# Reading a Minibinder Interface, One Mutation at a Time

The target is a DUF2726 domain-containing protein from Cyanophyceae.

Target sequence: MSVKAKRLVNPYEERMLEFLHTCVDNNYKIHTQVSLSQICEQVSNLDWELKKFLFSPSAVDALITDLNYNPCLVVEFQSQYHDSPEARERDRKKATLLEFAKVPLIYSRVKDCGLLYLSSQNEEVVYNLYTGLNREKAQALIRQYSKESAAPQVQLIGW

Starting minibinder, 65 residues: MEEVIKKLLKRGVSEDLIEFAKMMLDDDDAEEVLEELLEKVNSGEVSTKKEIGIAIGRLIERKLQ

Backbone model:
Amino acid sequence: MSVKAKRLVNPYEERMLEFLHTCVDNNYKIHTQVSLSQICEQVSNLDWELKKFLFSPSAVDALITDLNYNPCLVVEFQSQYHDSPEARERDRKKATLLEFAKVPLIYSRVKDCGLLYLSSQNEEVVYNLYTGLNREKAQALIRQYSKESAAPQVQLIGW
Amino acid sequence: MEEVIKKLLKRGVSEDLIEFAKMMLDDDDAEEVLEELLEKVNSGEVSTKKEIGIAIGRLIERKLQ
């Protein structure tokens, strides 16, 4: 047998995806390993380094969309400390492109001690995966960022 | 408090768990939780990373109730 099927994600990524599935209801979809060019479309001039990066194989670890597949939230799984200047620069370019596209970004880290860290620009929540301590705060953070991106028309449609 | 933290670190307890306790609790309660955790680790009641993570979470929850 020259090739075989393998698991899509490692155990830490699996725990993170399981957690994300508890955060959103059936009005959302969760996607993994989505390329930046599937999320972001160039509509004006980009700096050359950012344009090169946009069309690279770079992908986000998880993307939450609405039922029409509009991007609502990117969650990046940081399963290990950043350990090279090149990796940090790729992270900055990714964050910059997502900011231009107005797609929120949360960093997620799971430590083998059982703590999950969720970080945005403005806040961080720490949740104990084993006992559930702070689970509701962590879920609320994900829901907040997903909903703020997905529901812009309530006042425009109102009666 | 620093003495119990040093002993926990020597036993291999994650610095992240220690900081989590300090984040969730005031200094007196955090020290009490960390001392109780150290007793459980020293006695062998908890030994794996998972067991320790569960134990400290439960100890913290008791203080918050």

All structures here are computed models, and every outcome is a predicted change in binding, not something measured at the bench.

## Helix 4 against the target's Y130

Q: In round 1, the starting design is the incumbent, and two binder residues on helix 4 change together: K50→M and I54→V. Both old side chains rest against the target's Y130, in a loop. Can slimmer or uncharged replacements do the same job?

A: The double mutant scores far below the incumbent, which stays in place. The model no longer settles on a reliable placement for the binder, so there are no new contacts to read. Valine is smaller than isoleucine and methionine lacks lysine's charge, so a weaker hold on Y130 is a plausible cause.

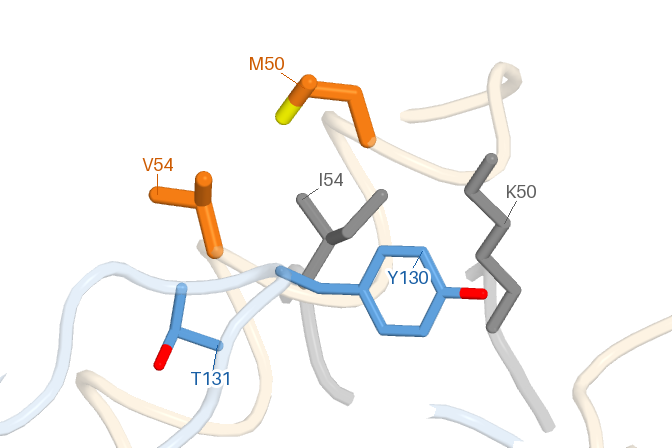
Binder mutations I54→V and K50→M beside the target's Y130 and T131, with the old side chains in gray, the new ones in orange and the target in blue. Throughout, dashed lines are the polar contacts of just the one model drawn; some don't hold up in repeat predictions, and the text doesn't count them.

Q: Round 2 pairs F20→R with K50→R. Binder F20, on helix 2, sits among the target's L115, V126, N128 and L133, while K50 lies against Y130. What does arginine do at both places?

A: Computed binding goes down sharply, and the incumbent is kept. The binder's position on the target becomes uncertain. K50→R preserves a positive charge, whereas F20→R brings one into a largely greasy pocket, which probably hurts, though the pair is never separated.

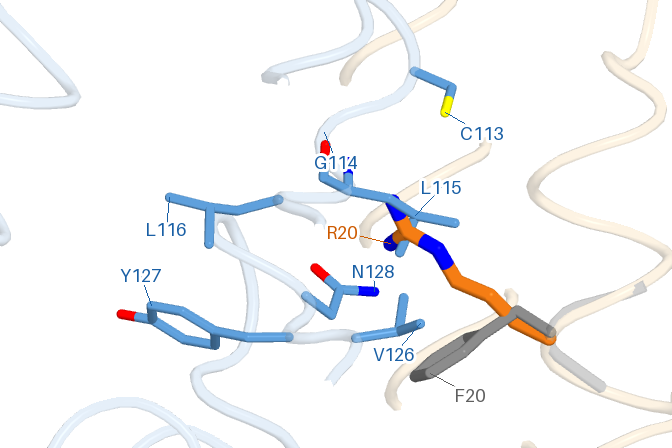
Binder mutation F20→R, shown in the earlier design's pose near the target's L115, V126 and N128.

Q: In round 3, K50→Y puts an aromatic ring where lysine meets the target's Y130, and R58→K swaps one positive residue for another. R58, also on helix 4, only grazes the target's T131. Does ring against ring help?

A: It is expected to be a much weaker binder, so the incumbent holds. Again the model gives no dependable interface. Tyrosine is bulkier than lysine and carries no charge, and either difference could matter beside Y130; the contribution of R58→K is unknown.

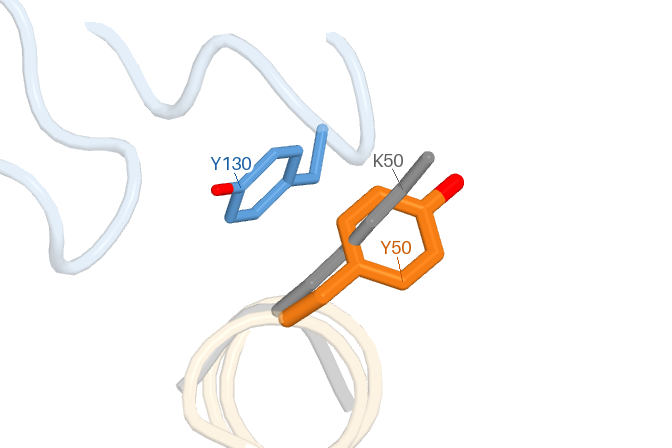
Binder mutation K50→Y, shown in the earlier design's pose beside the target's Y130.

Q: Round 4 brings in isoleucine twice, as M23→I and K50→I. Binder M23, on helix 2, touches the target's V126 on a strand, and K50 again faces Y130. Is a compact greasy side chain enough at each site?

A: This pair scores below the incumbent, a plain loss but not a collapse, and it is not carried forward. I50 still rests on Y130, while I23 has no lasting contact with the target. Isoleucine is shorter than methionine, so lost reach toward V126 may explain part of the drop.

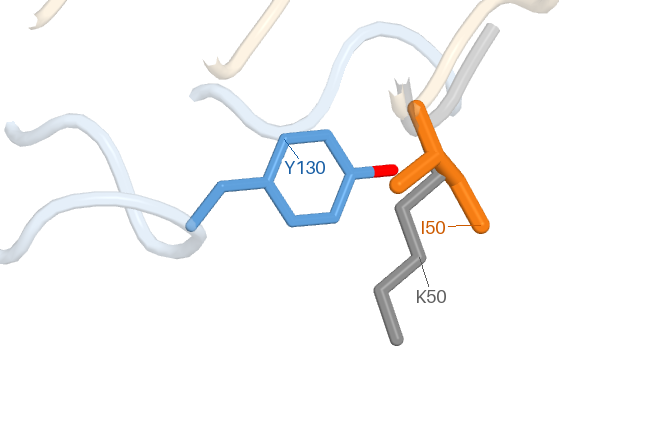
Binder mutation K50→I beside the target's Y130.

## From D112 and C113 across to L133

Q: Round 5 changes two charged residues on helix 4, K49→E and E61→N. Binder K49 forms a salt bridge with the target's D112, and E61 lies against the target's L133. What if the first charge is reversed and the second removed?

A: Computed binding falls a long way, and the incumbent remains. No trustworthy placement survives. Glutamate at 49 would put a negative charge near the negative D112, so repulsion is a reasonable suspicion, but E61→N may contribute too.

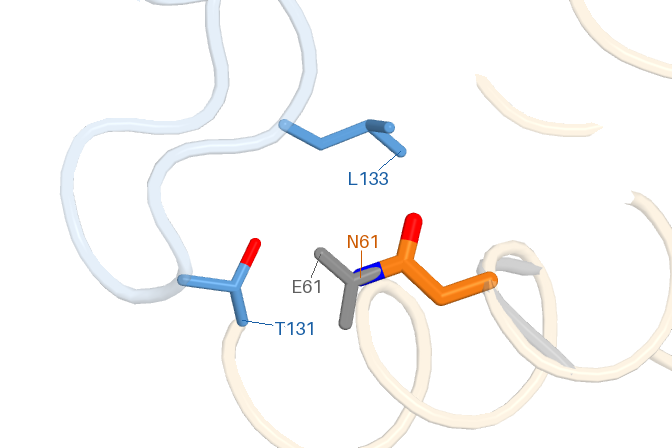
Binder mutation E61→N, shown in the earlier design's pose near the target's T131 and L133.

Q: In round 6, K49→I removes the lysine that pairs with the target's D112, and G53→S adds a small polar side chain nearby on helix 4. G53 has no side chain of its own, but its backbone hydrogen-bonds to the target's N128. Is the salt bridge worth more than what replaces it?

A: The double mutant scores above the incumbent and becomes the new one. I49 gives up D112 and rests on the target's C113. S53 keeps the backbone hydrogen bond to N128, adds another hydrogen bond with that residue, reaches the backbone of C113 with its side chain, and touches Y130. The added hydrogen bonds probably help, although the two mutations are not tested apart.

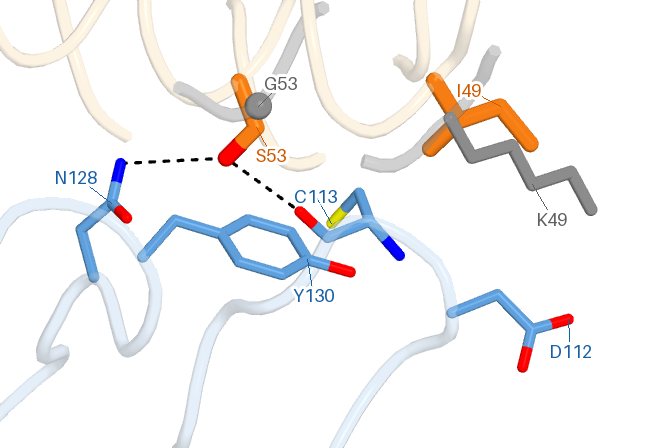
Binder mutations G53→S and K49→I near the target's D112, C113, N128 and Y130.

Q: Round 7 enlarges two side chains, L17→F on helix 2 and E61→W on helix 4. Binder L17 fits against the target's C113 and L115, and E61 against L133. Is there room for aromatic rings?

A: The predicted answer is a heavy loss, and the incumbent stays. The modelled complex loses its definition, leaving no contacts to compare. Both newcomers are larger than what they replace, so crowding is a fair guess, without showing which site suffers.

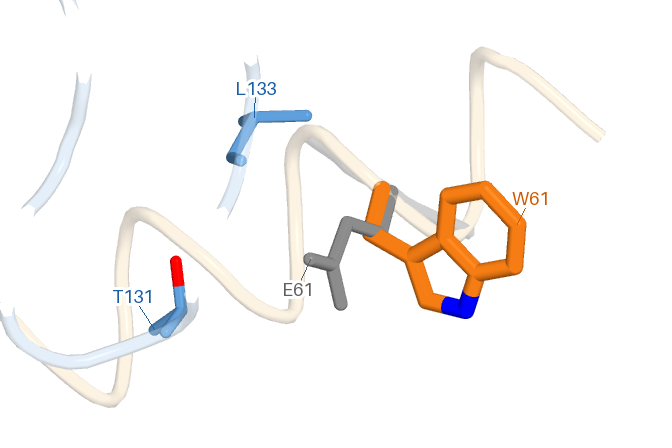
Binder mutation E61→W, shown in the earlier design's pose near the target's T131 and L133.

## Close quarters on helix 4, and the loop before helix 2

Q: Round 8 shortens one residue and fills out another: K50→S and G57→V. Binder K50 lies along the target's Y130, while G57 comes only lightly near N128, T131 and L133. Can helix 4 accept both?

A: It is expected to bind much more weakly, and the incumbent is retained. The binder is no longer placed with confidence. Serine is too short to cover Y130 as lysine does, and valine adds bulk where glycine has none; either could be responsible.

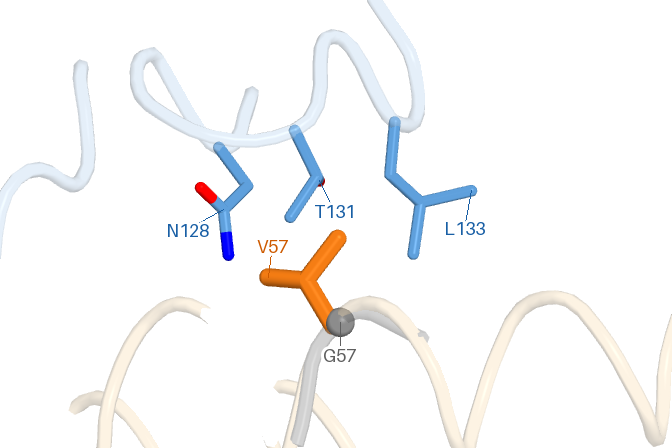
Binder mutation G57→V, shown in the earlier design's pose near the target's N128, T131 and L133.

Q: Round 9 exchanges an aromatic and an aliphatic residue, with F20→I and I60→Y. Binder F20 fills the space between the target's L115, V126, N128 and L133; I60, on helix 4, also meets L133. Does it matter which residue has the ring?

A: Apparently so: the pair scores far below the incumbent, which is unchanged. The model offers no firm interface. Isoleucine lacks phenylalanine's flat ring, and tyrosine brings a polar hydroxyl toward greasy L133, so both swaps are suspect.

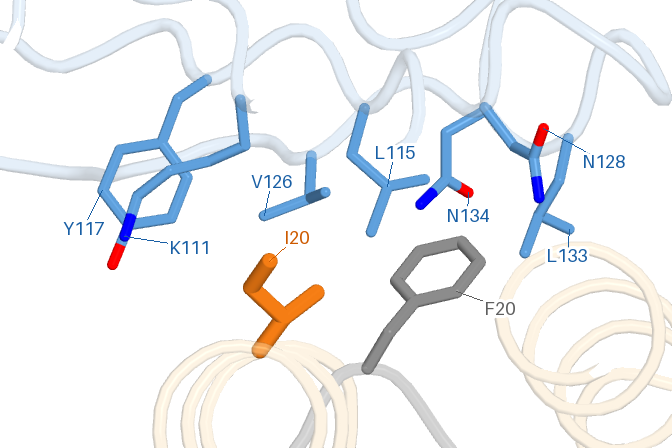
Binder mutation F20→I among the target's L115, V126, N128 and L133.

Q: In round 10, S14→P falls in the loop just before helix 2, where binder S14 touches the target's C113. E19→N is on helix 2, where E19 makes no stable contact with the target. Can such modest changes register?

A: Computed binding goes up, and this design becomes the incumbent. P14 still touches C113, N19 still contacts nothing, and binder D16 loses some contact with the target's Y117 while keeping its hydrogen bond to it. The contacts do not explain the gain. Proline's rigidity may steady the loop, but that is only a guess.

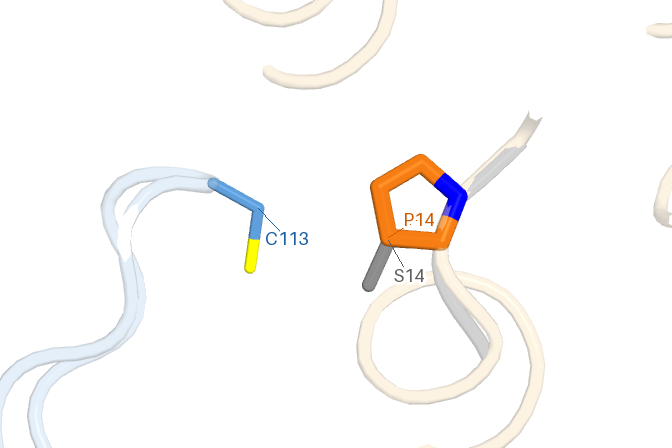
Binder mutation S14→P beside the target's C113.

## Helix 2 over the target's strands

Q: Round 11 puts rings at two helix 2 positions, L17→Y and M23→F. Binder L17 touches the target's C113 and L115, and M23 touches V126. Would a more aromatic helix grip better?

A: The prediction is a large drop, so the incumbent stands. The binder has no well-defined seat on the target. Tyrosine is bigger and more polar than leucine, and phenylalanine is stiffer than methionine, so poor fit is plausible at either site.

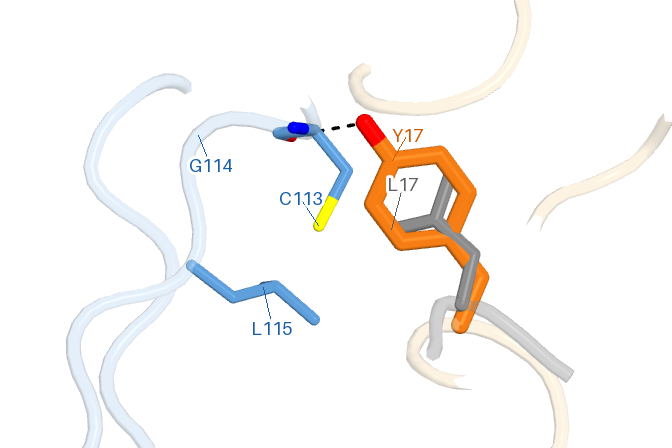
Binder mutation L17→Y near the target's C113, G114 and L115.

Q: Round 12 alters neighbors on helix 2, D16→S and L17→P. Binder D16 forms a salt bridge with the target's K111 and a hydrogen bond with Y117, while L17 covers C113 and L115. How much rests on this pair?

A: A great deal, by the computed result: the mutant lands far below the incumbent and is dropped. Its interface cannot be read reliably. Serine cannot replace aspartate's charge opposite K111, and proline often disturbs a helix, so the loss has two likely sources.

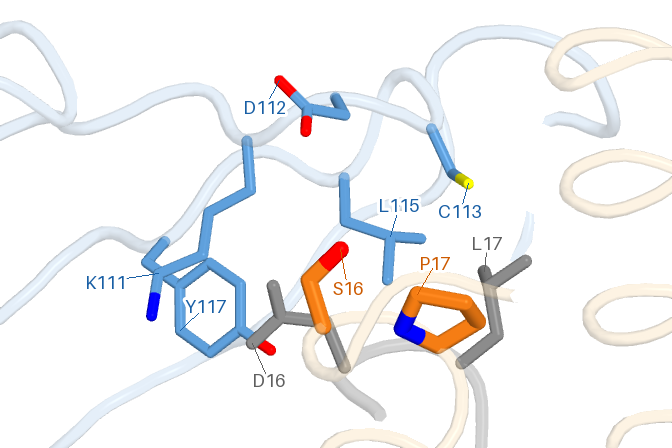
Binder mutations D16→S and L17→P near the target's K111, C113, L115 and Y117.

Q: Round 13 combines F20→Y, which adds a hydroxyl to the ring set among the target's L115, V126, N128 and L133, with G57→H, where glycine only skims N128, T131 and L133. Is keeping the ring sufficient?

A: The double mutant is expected to be a far weaker binder, and the incumbent continues. No convincing pose emerges. The extra polar group at 20 and the much larger side chain at 57 are both plausible burdens.

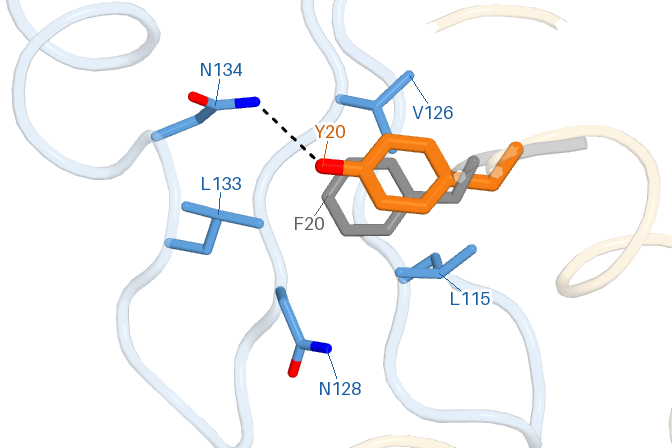
Binder mutation F20→Y near the target's L115, V126, N128 and L133.

Q: Round 14 lengthens one side chain and trims another, with D16→E and I54→S. Binder D16 pairs with the target's K111 and hydrogen-bonds to Y117; I54 now touches both Y130 and T131. Does keeping the negative charge protect the design?

A: Not in this pairing: computed binding drops steeply, and the incumbent is kept. The contacts dissolve into uncertainty. Glutamate is longer than aspartate and may not fit the same space, while serine gives up isoleucine's greasy surface against Y130.

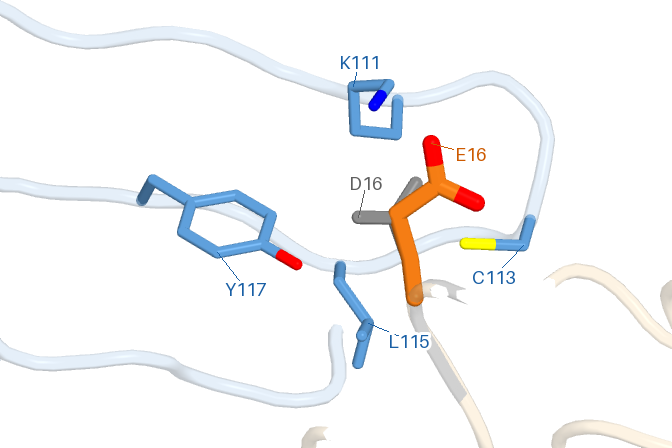
Binder mutation D16→E, shown in the earlier design's pose near the target's K111 and Y117.

Q: Round 15 goes larger at one site and smaller at the other: F20→W among the target's L115, V126, N128 and L133, and I54→A against Y130 and T131. Can extra bulk on helix 2 offset a loss on helix 4?

A: It scores far below the incumbent, which remains. The model cannot place the binder securely. Tryptophan may be too large for F20's space, and alanine leaves little to cover Y130, but the two effects are tangled together.

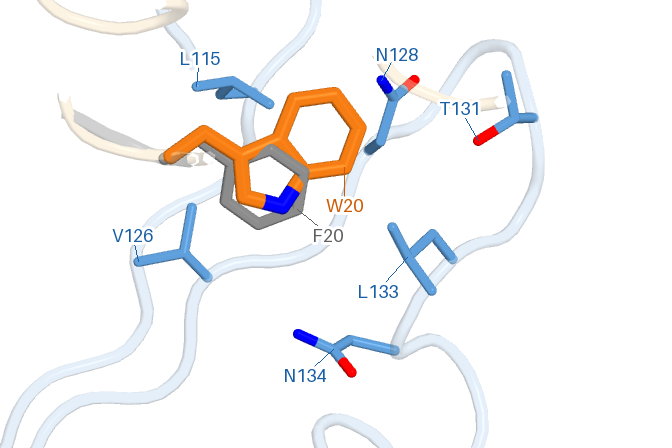
Binder mutation F20→W, shown in the earlier design's pose near the target's L115, V126 and L133.

## The edges of the interface and its middle

Q: Round 16 makes helix 2 more polar through L17→N and M23→K. Binder L17 touches the target's C113 and L115, and M23 touches V126. Could new polar contacts repay the lost greasy ones?

A: Only partly, it seems: the pair scores below the incumbent, a plain loss, and is set aside. K23 gains a salt bridge with the target's E124 and a hydrogen bond to its backbone. N17, however, keeps only faint contact with C113 and L115. Elsewhere D16 gains contact with C113, F20 loses N128, and S53 loses a hydrogen bond to N128. Asparagine is a poor greasy partner for L115, which may outweigh the new salt bridge.

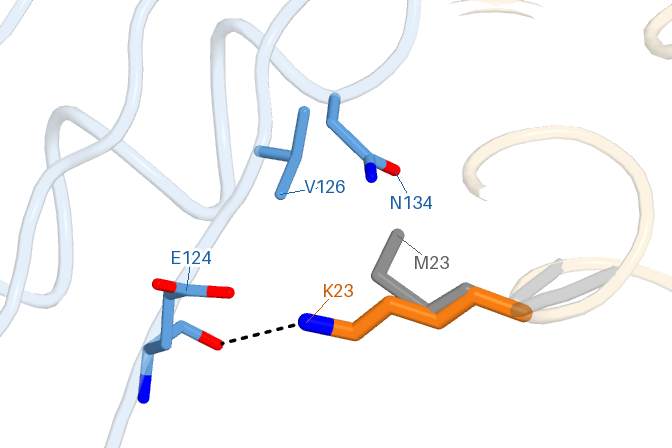
Binder mutation M23→K near the target's E124, V126 and N134.

Q: Round 17 changes adjacent helix 4 residues, G57→P and R58→L. Binder G57 lightly approaches the target's N128, T131 and L133, and R58 grazes T131. Does more surface here mean more binding?

A: The predicted effect is a large loss, and the incumbent holds. Yet P57 makes fuller contact with N128, T131 and L133, while L58 settles on nothing. Contact alone therefore does not account for the result; proline's poor fit within a helix might.

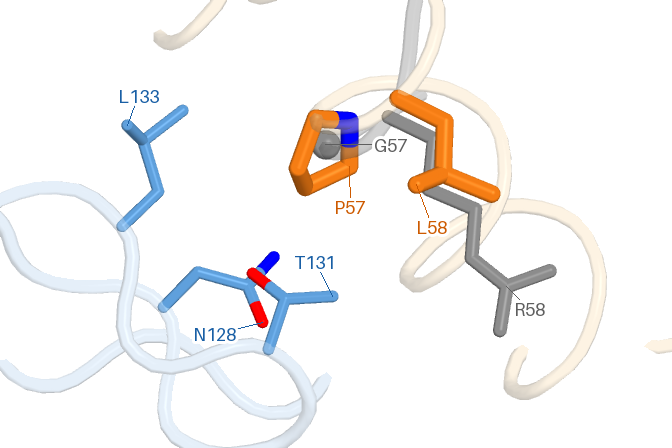
Binder mutations G57→P and R58→L near the target's N128, T131 and L133.

Q: Round 18 pairs M24→K on helix 2 with E61→Q on helix 4. Binder M24 touches the target's L133 and N134, and E61 also lies against L133. Is a lysine useful at this edge?

A: Computed binding goes down sharply, leaving the incumbent in place. K24 hydrogen-bonds to N134 but loses L133 and comes near the target's K137, another positive charge. Q61 keeps its contact with L133, and F20 loses N128. Like charges and lost greasy contact at 24 are the likeliest reasons, though E61→Q cannot be cleared.

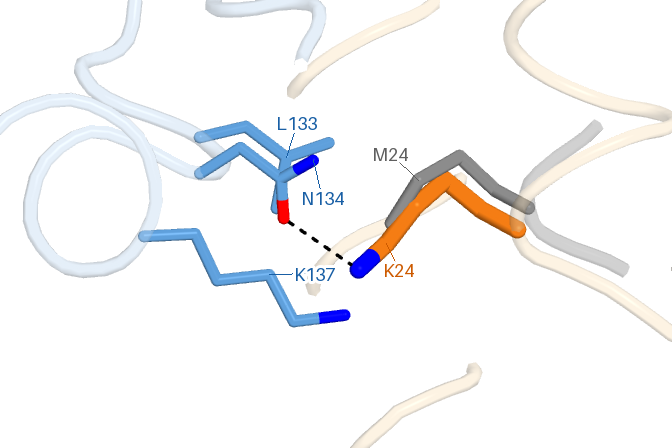
Binder mutation M24→K near the target's L133, N134 and K137.

Q: Round 19 replaces two helix 2 residues with amides, D16→N and F20→Q. Binder D16 holds the target's K111 and Y117, and F20 sits among L115, V126, N128 and L133. Can neutral polar groups stand in for both?

A: The pair is expected to bind far more weakly, so the incumbent is not replaced. The modelled interface is again unreliable. Asparagine has no charge to offer K111, and glutamine is polar where F20 is greasy and aromatic, so both changes look costly.

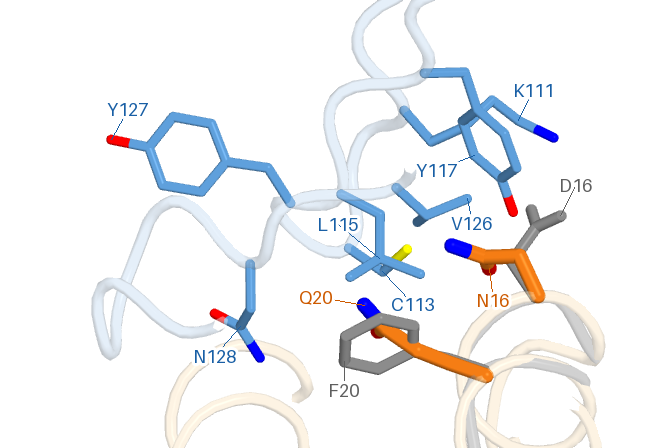
Binder mutations F20→Q and D16→N, shown in the earlier design's pose near the target's K111, Y117 and V126.

The best design overall is the incumbent from round 10, carrying K49→I, G53→S, S14→P and E19→N. It scores far above the starting design in the predictions, and its modelled interface is well defined. Whether it binds in reality is unknown.

Final design: MEEVIKKLLKRGVPEDLINFAKMMLDDDDAEEVLEELLEKVNSGEVSTIKEISIAIGRLIERKLQ

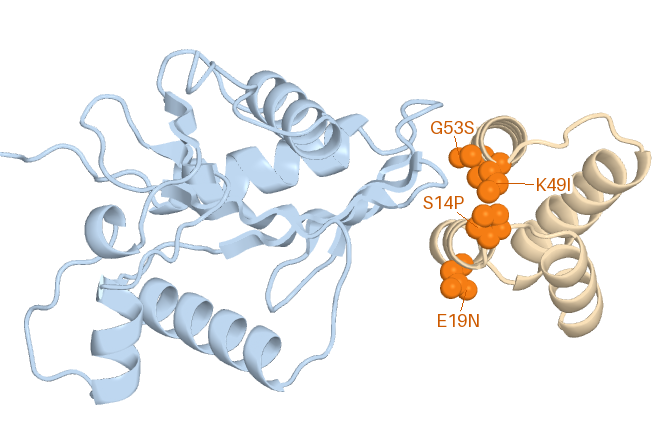
The whole final complex, with the target in pale blue, the binder in pale orange and the side chains that differ from the start as orange spheres.

## What this target wants from a binder

The predictions favor a greasy center on helix 2. Phenylalanine at binder position 20 serves the target's L115, V126, N128 and L133, and arginine, isoleucine, tyrosine, tryptophan and glutamine all appear in pairs that lose heavily. Leucine at 17 suits C113 and L115; larger rings, proline and asparagine all come with losses. Methionine is favored at 23 and 24, even though lysine at either place finds new polar partners.

Beside that center, the predictions favor aspartate at 16, facing K111 and Y117. Serine, asparagine and even the equally charged glutamate accompany large drops.

On helix 4, they favor lysine at 50 and isoleucine at 54 against Y130, and a small serine at 53 that can hydrogen-bond around C113 and N128. Position 49 does well with isoleucine in the same pair as that serine, so the salt bridge to D112 appears dispensable; a negative charge there is best avoided. Glycine at 57 is safer than valine, histidine or proline, and isoleucine at 60 and glutamate at 61 are best left facing L133. Proline at 14 belongs to a winning pair, but its own share is unknown.

Because every round changes two residues at once, these are leanings rather than verdicts on single positions. The broad advice is to keep the greasy middle well fitted, match charge at K111, add small polar groups where they can hydrogen-bond, and not assume that a new contact means better predicted binding.